How does a small protein hold on to a surface that is partly oily, partly charged and partly bare backbone? This site on bacterial methylmalonyl-CoA mutase sets helices beside a beta strand, with aromatic and aliphatic side chains close to acids and bases. A binder has to displace water from that mixture while offering new partners to any polar groups it covers.

The target sequence is: MGVSAVVAALRGRKAIVTKLGMDAHWRGAIVVANALRDAGMDVVYLGHTVAAELAAVAVQEDPVLVGLSTLSGNHLTECASVMAAFREAGLDDVVVVAGGTIPPADRAKLLALGVDQVFGVGSPLTSIVDEVAALVTSRTGTP

The starting design, a 64-residue minibinder, is: MTFEEFLSKLSPEEREKLLKNVSFARFDPNGPFYIRLNPGGDDEDFFDILELVEDLFKDFAKFQ

The two are predicted to dock like this:
Amino acid sequence: MGVSAVVAALRGRKAIVTKLGMDAHWRGAIVVANALRDAGMDVVYLGHTVAAELAAVAVQEDPVLVGLSTLSGNHLTECASVMAAFREAGLDDVVVVAGGTIPPADRAKLLALGVDQVFGVGSPLTSIVDEVAALVTSRTGTP
Amino acid sequence: MTFEEFLSKLSPEEREKLLKNVSFARFDPNGPFYIRLNPGGDDEDFFDILELVEDLFKDFAKFQ
């Protein structure tokens, strides 16, 4: 059995995965980046970024997906800055997902900022990849 | 710091594992390091090595 039809739509599509801020040591970002690569995506892994740096790379790479690793405490501010920078750069069609040590109560706040999905600690990798594939397919209409 | 200088801080074993999983890397002294993943890689030791490399790069980028 190969990759599911939904996940197969990720093949050849570009993703960026990054850690926001200087204090993000969440190993999940690297694990997620590797899982997206295994699904066939062209993955660029950035180290620590701030919103302006990330937006500049996203303009250059033109990805369908950006994954944000963040930690509690700064996650709302960091994600708000990213979403604002993306709007200013014309990156309205990019699927943005966030993960890390995010308080469950803040999920709705991140979604309100324009983040398309929030993954908490313990989210299964297969669920993450499946949900990302569905979001990308819905946003881009990829066959 | 150049990518080769960065690699020189890793053991030969660490370097080999990293390069199996990284197809291209660019270091920008004024921005993030940039790593494009090798489509064929799947070495779990790579995760530990990449985290170590990222921490080392973060420290060097601050003190250029």

All structures and outcomes here are computed predictions rather than measurements, and real binding may differ. Each step makes replacements in the incumbent, the best binder so far. Residues belong to the binder unless identified as the target's.

Problem: Should P32L+Y34V+E51D bind worse than the starting design?

Solution: Yes, it is predicted to bind worse. Positions 32 and 34 lie in the binder's second strand and position 51 in its third helix. Neither design settles into a reliable position on the target, so contacts cannot explain the difference. The start remains the incumbent.

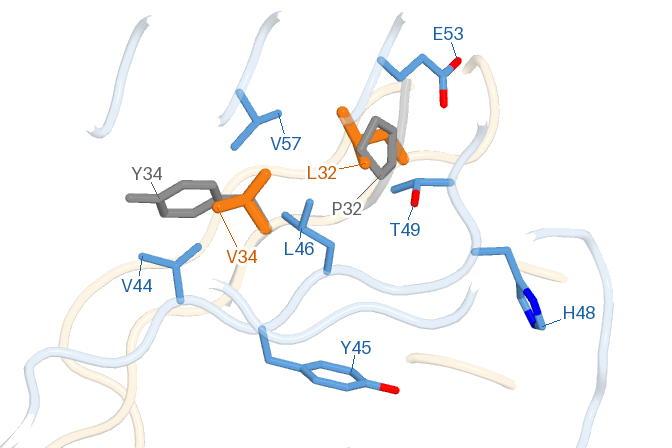
Y34V and P32L near target V44, L46, T49 and E53, with old side chains gray, new ones orange and target residues blue. Dashes in these pictures mark polar contacts in a single prediction; a bond that most other predictions lack is treated as absent in the text.

Problem: What does G31R+L37F+E54Q do to affinity?

Solution: Nothing meaningful; predicted affinity holds steady. In the strand, F37 rests against target R37 and forms a backbone hydrogen bond with target V43, while R31 grazes target E53. In the helix, Q54 only brushes target K19, I30 and Y45. These contacts bring no clear advantage, and the replacements are dropped.

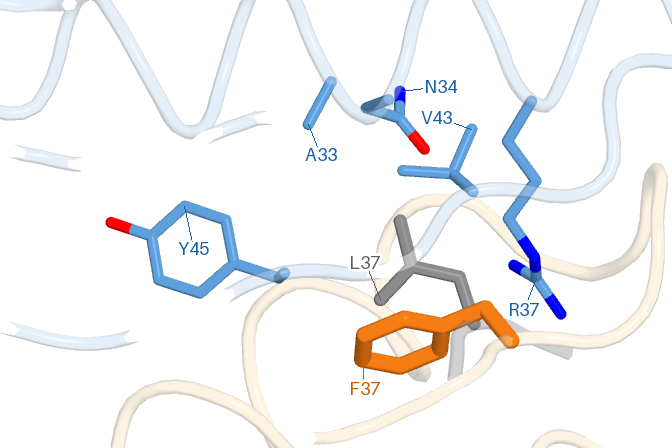
L37F beside target A33, N34, R37 and V43.

Problem: Is binding increased, decreased or unchanged by L50M?

Solution: Increased, in the prediction. The previously unsettled binder now has a defined placement, with M50 in the third helix lying against target I30 and Y45. Methionine is longer and more flexible than leucine, which may help it fit this hydrophobic patch. L50M is carried forward.

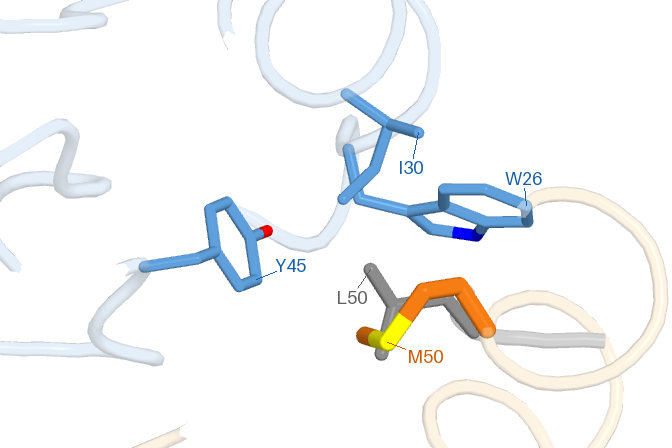
L50M with target W26, I30 and Y45.

Problem: Should we expect G41S+D42S+M50L to bind worse than the incumbent?

Solution: Yes, the prediction is weaker binding. Loop residues G41 and D42 only skim target R37 in the incumbent, whereas M50 sits against target I30 and Y45. With all three replaced, the placement becomes uncertain again. Undoing the methionine is the likely cause, although the serines may contribute. The incumbent stays.

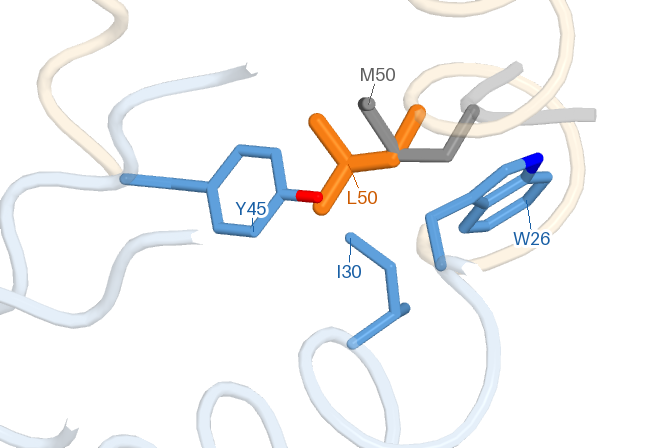
M50L with target W26, I30 and Y45.

Problem: How does P32R+R36E+E54N affect affinity?

Solution: It lowers predicted affinity sharply. In the incumbent's strand, P32 contacts target T49 and E53, and R36 forms salt bridges with target D42 and E61. In the helix, E54 pairs with target K19 and hydrogen-bonds to target Y45. The variant has no dependable binding mode and is discarded. Turning R36 into an acid beside other acids plausibly causes repulsion, but that replacement is not tested alone.

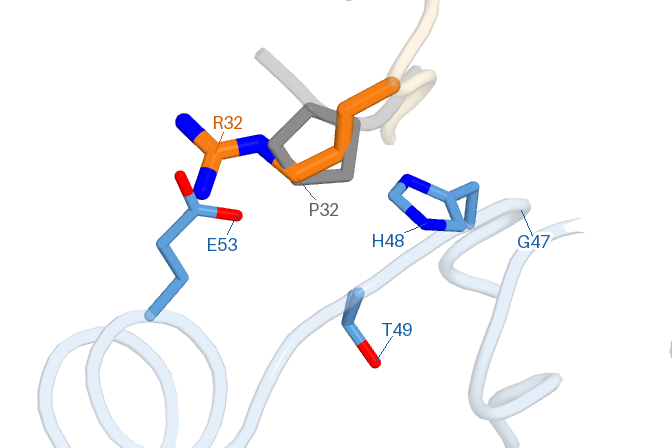
P32R near target H48, T49 and E53.

Problem: Does I35M leave binding increased, decreased or unchanged?

Solution: Essentially unchanged, as modelled. Both residues make the same backbone hydrogen bond from the binder's strand to target Y45. That bond uses no side-chain atoms, and methionine appears to fit without disturbing it. The incumbent keeps I35.

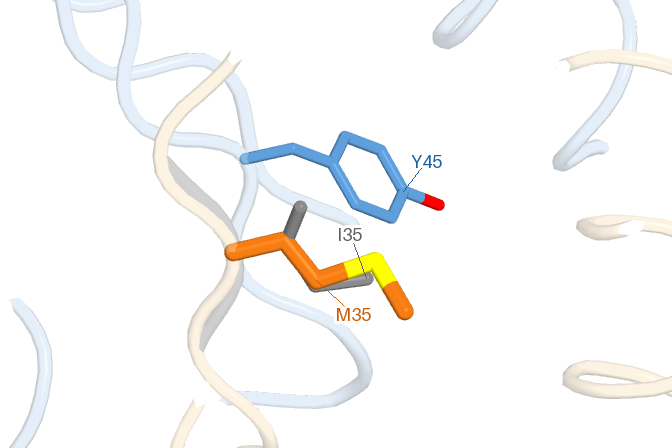
I35M beside target Y45.

Problem: Should D43L+D45E+E54L weaken binding?

Solution: No, it is predicted to bind better. All three positions are in the third helix. D43 forms a salt bridge with target R37 but also sits near the negative charge of target D38; L43 instead nestles against target I30, V31 and N34. L54 gives up the polar links to target K19 and Y45 while staying against target W26. Position 45 makes no lasting contact either way.

Nearby, L37 shifts its packing from target V43 to N34, N38 gains a backbone hydrogen bond to target R37, and F33 loses packing against target Y45 and G47. Hydrophobic coverage may be worth more here than the lost salt bridges. All three replacements are kept.

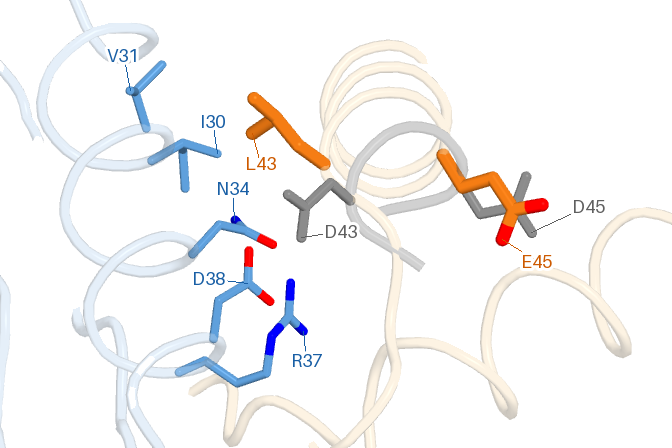
D43L and D45E with target I30, V31, N34, R37 and D38.

Problem: What does R36K+P39V do to affinity?

Solution: It lowers the computed affinity. In the strand, K36 retains the salt bridge to target D42 and the contact with target V44, but loses target E61. Loop position 39 only grazes target R37 before and after. Arginine's broad charged group probably spans the acids better than lysine's compact one, though losing proline could also alter the loop. Neither replacement is kept.

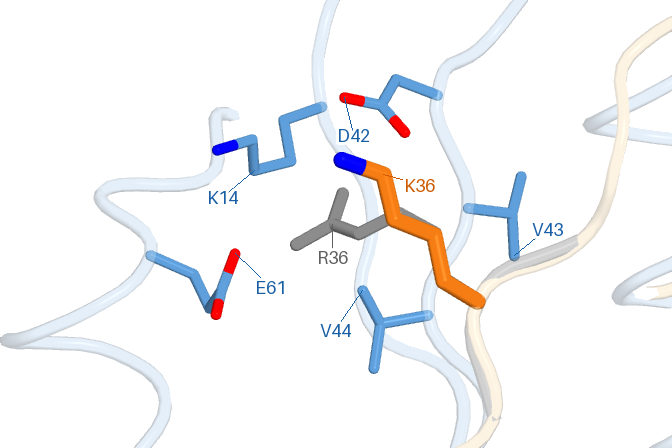
R36K among target K14, D42, V44 and E61.

Problem: Is binding increased, decreased or unchanged with P32M+F57R?

Solution: Increased, according to the prediction. On the strand, M32 keeps proline's contact with target T49 and trades target E53 for the hydrophobic V57. On the helix, F57 has no consistent partner, whereas R57 lies against target H48 and hydrogen-bonds to it. F33 also gains packing against target Y45, G47 and H48. Either replacement could be improving the fit, and both join the incumbent.

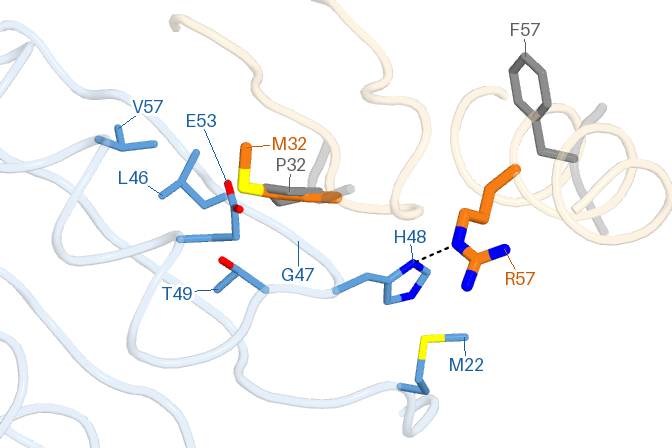
P32M and F57R with target H48, T49, E53 and V57.

Problem: Should the F47W variant bind worse than the incumbent?

Solution: Yes, far worse in the prediction. From the third helix, F47 touches target W26, R27, I30 and V31. Tryptophan loses target I30, and L37 loses target N34, although N21 gains a hydrogen bond to target R37. The larger ring may be too bulky to seat in the same way. F47 stays.

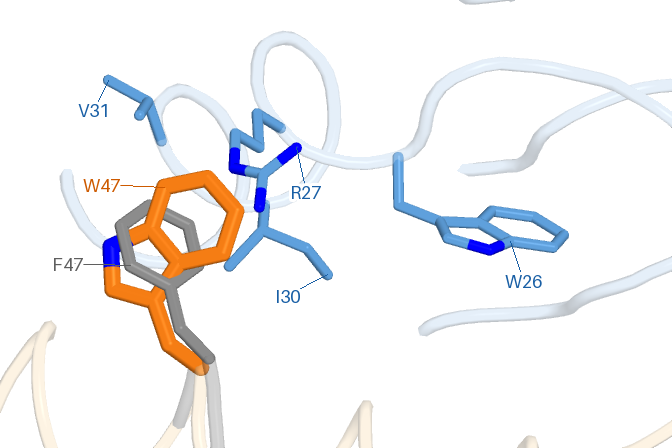
F47W against target W26, R27, I30 and V31.

Problem: What happens to affinity with F33I+I35V+G41P?

Solution: Predicted affinity falls steeply. In the incumbent, strand residues F33 and I35 make backbone hydrogen bonds with target G47 and Y45, respectively, and loop residue G41 brushes target R37. The variant cannot be placed reliably, and this step alone cannot assign the blame. It is set aside.

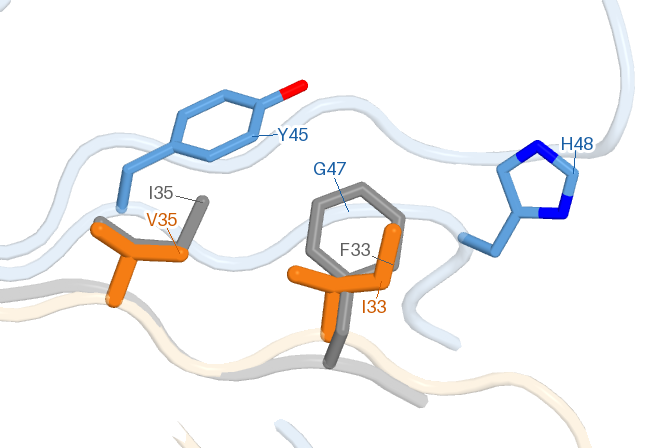
F33I and I35V beside target Y45, G47 and H48.

Problem: Does F33I+Y34Q+A61L increase binding, decrease it or leave it unchanged?

Solution: It increases predicted binding. I33 preserves the backbone bond to target G47 and packing against target G47 and H48, though not Y45. Q34 keeps target L46 but gives up tyrosine's contacts with target V44, V57 and E61. Helix position 61 has no steady partner before or after.

Elsewhere, M32 gains target L46, and R57 loses its hydrogen bond to target H48. These contacts do not readily explain the gain. All three replacements are carried forward, so F33I is acceptable at least in this company.

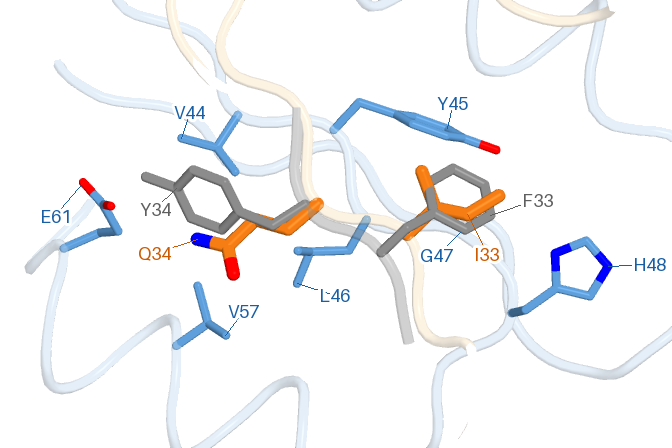
Y34Q and F33I with target V44, L46, G47, H48 and E61.

Problem: Should G41P alone make binding worse?

Solution: Yes, it is expected to bind far worse. Proline presses more closely on target R37 than glycine does, but M32, I33 and L37 lose packing against target L46, G47 and N34, respectively. Its restricted backbone may reshape the loop between strand and helix, disturbing contacts well beyond it. G41 stays.

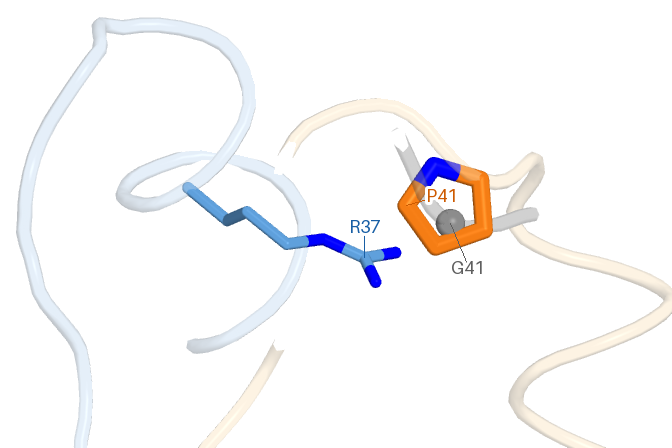
G41P beside target R37.

Problem: What does I35V alone do to affinity?

Solution: It greatly lowers modelled affinity. Both strand residues pack against target Y45 and bond to its backbone. Elsewhere, I33 loses packing against target G47, while G41 gains a backbone hydrogen bond to target R37. These small shifts hardly explain so large a drop. Since methionine is tolerated in an earlier incumbent, valine may simply fill too little space. I35 stays.

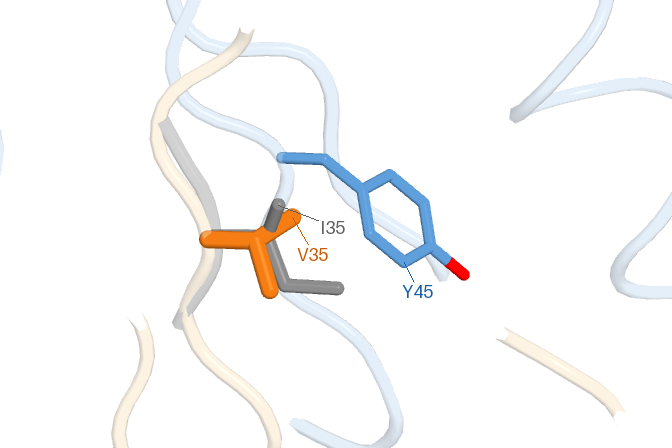
I35V beside target Y45.

Problem: Is binding increased, decreased or unchanged by N38G+G41P+L52I?

Solution: Strongly decreased, in the prediction. In the incumbent's loop, N38 makes a backbone hydrogen bond to target R37 and G41 skims the same residue; helix residue L52 has no regular target contact. The variant lacks a settled placement and is dropped. G41P could be enough to account for this, leaving the other effects unknown.

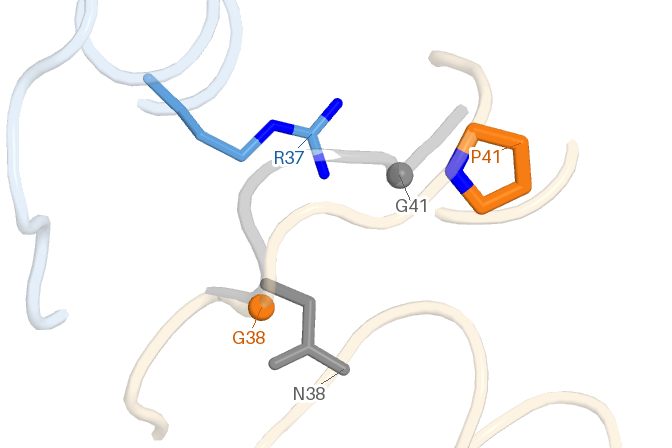
N38G and G41P near target R37.

Problem: Should D28H+I33T+R36Y bind worse than the incumbent?

Solution: Yes, computed binding is much weaker. H28, in the first strand, removes a negative charge near target E53. T33 keeps the backbone bond to target G47 but loses packing against target G47 and H48. Y36 touches target V44 and hydrogen-bonds to target E61, but cannot replace arginine's salt bridges to target D42 and E61. Those losses probably outweigh any relief from repulsion, and the incumbent stands.

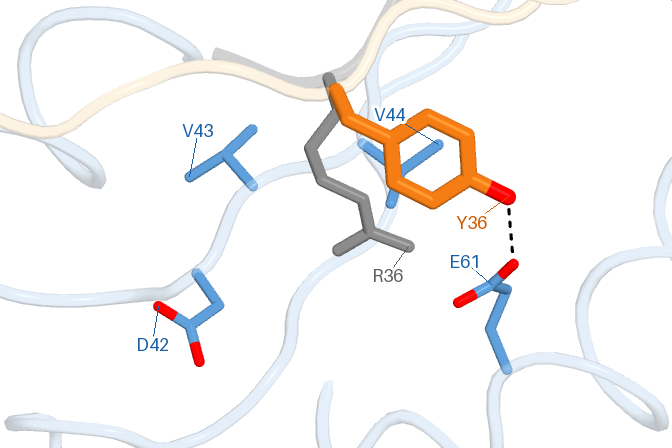
R36Y with target D42, V44 and E61.

Problem: What does G40D+G41P+D59E do to affinity?

Solution: It lowers predicted affinity by a large margin. Neither loop residue G40 nor helix residue D59 has a steady target partner, and G41 only brushes target R37, yet the variant has no reliable binding mode. Replacing adjacent glycines probably restricts the loop, with G41P again the main suspect. The variant is rejected.

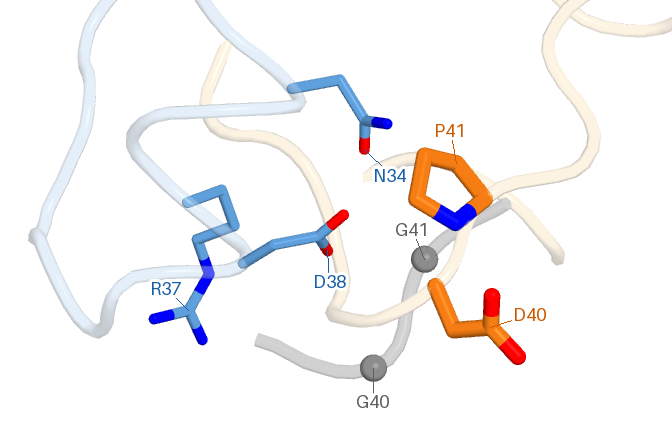
G41P and G40D near target N34, R37 and D38.

The best design overall carries P32M+F33I+Y34Q+D43L+D45E+L50M+E54L+F57R+A61L. It is predicted to bind far better than the start, with a confidently modelled interface.

Its sequence is: MTFEEFLSKLSPEEREKLLKNVSFARFDPNGMIQIRLNPGGDLEEFFDIMELVLDLRKDFLKFQ

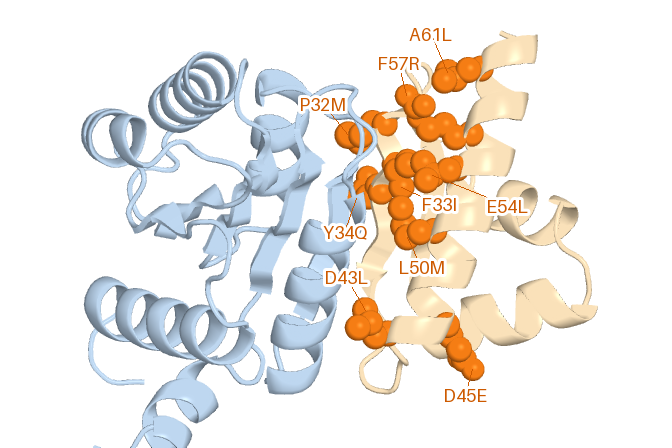
The whole final complex, with the target pale blue, the binder pale orange and side chains that differ from the start as orange spheres.

What does this target want? The predictions favor a strand paired with the target's own, with I33, I35 and L37 making backbone hydrogen bonds to target G47, Y45 and V43. Hydrophobic side chains suit these positions, and position 35 accepts isoleucine or methionine but fares badly with valine. Arginine appears to suit position 36, where it reaches target D42 and E61. M32 and Q34 add packing around target L46.

The predictions also favor a helix that covers the patch around target W26, I30, V31 and Y45 with hydrophobic side chains: L43, F46, F47, M50 and L54. Methionine at 50 and phenylalanine at 47 have the clearest support, because each is compared with an alternative in isolation. At the margins, E51 pairs with target R27 and R57 rests against target H48.

The changes to avoid, by these predictions, are tryptophan at 47, valine at 35 and proline in place of the loop's G41. Replacing R36 also looks unfavorable, though that evidence comes only from combined replacements.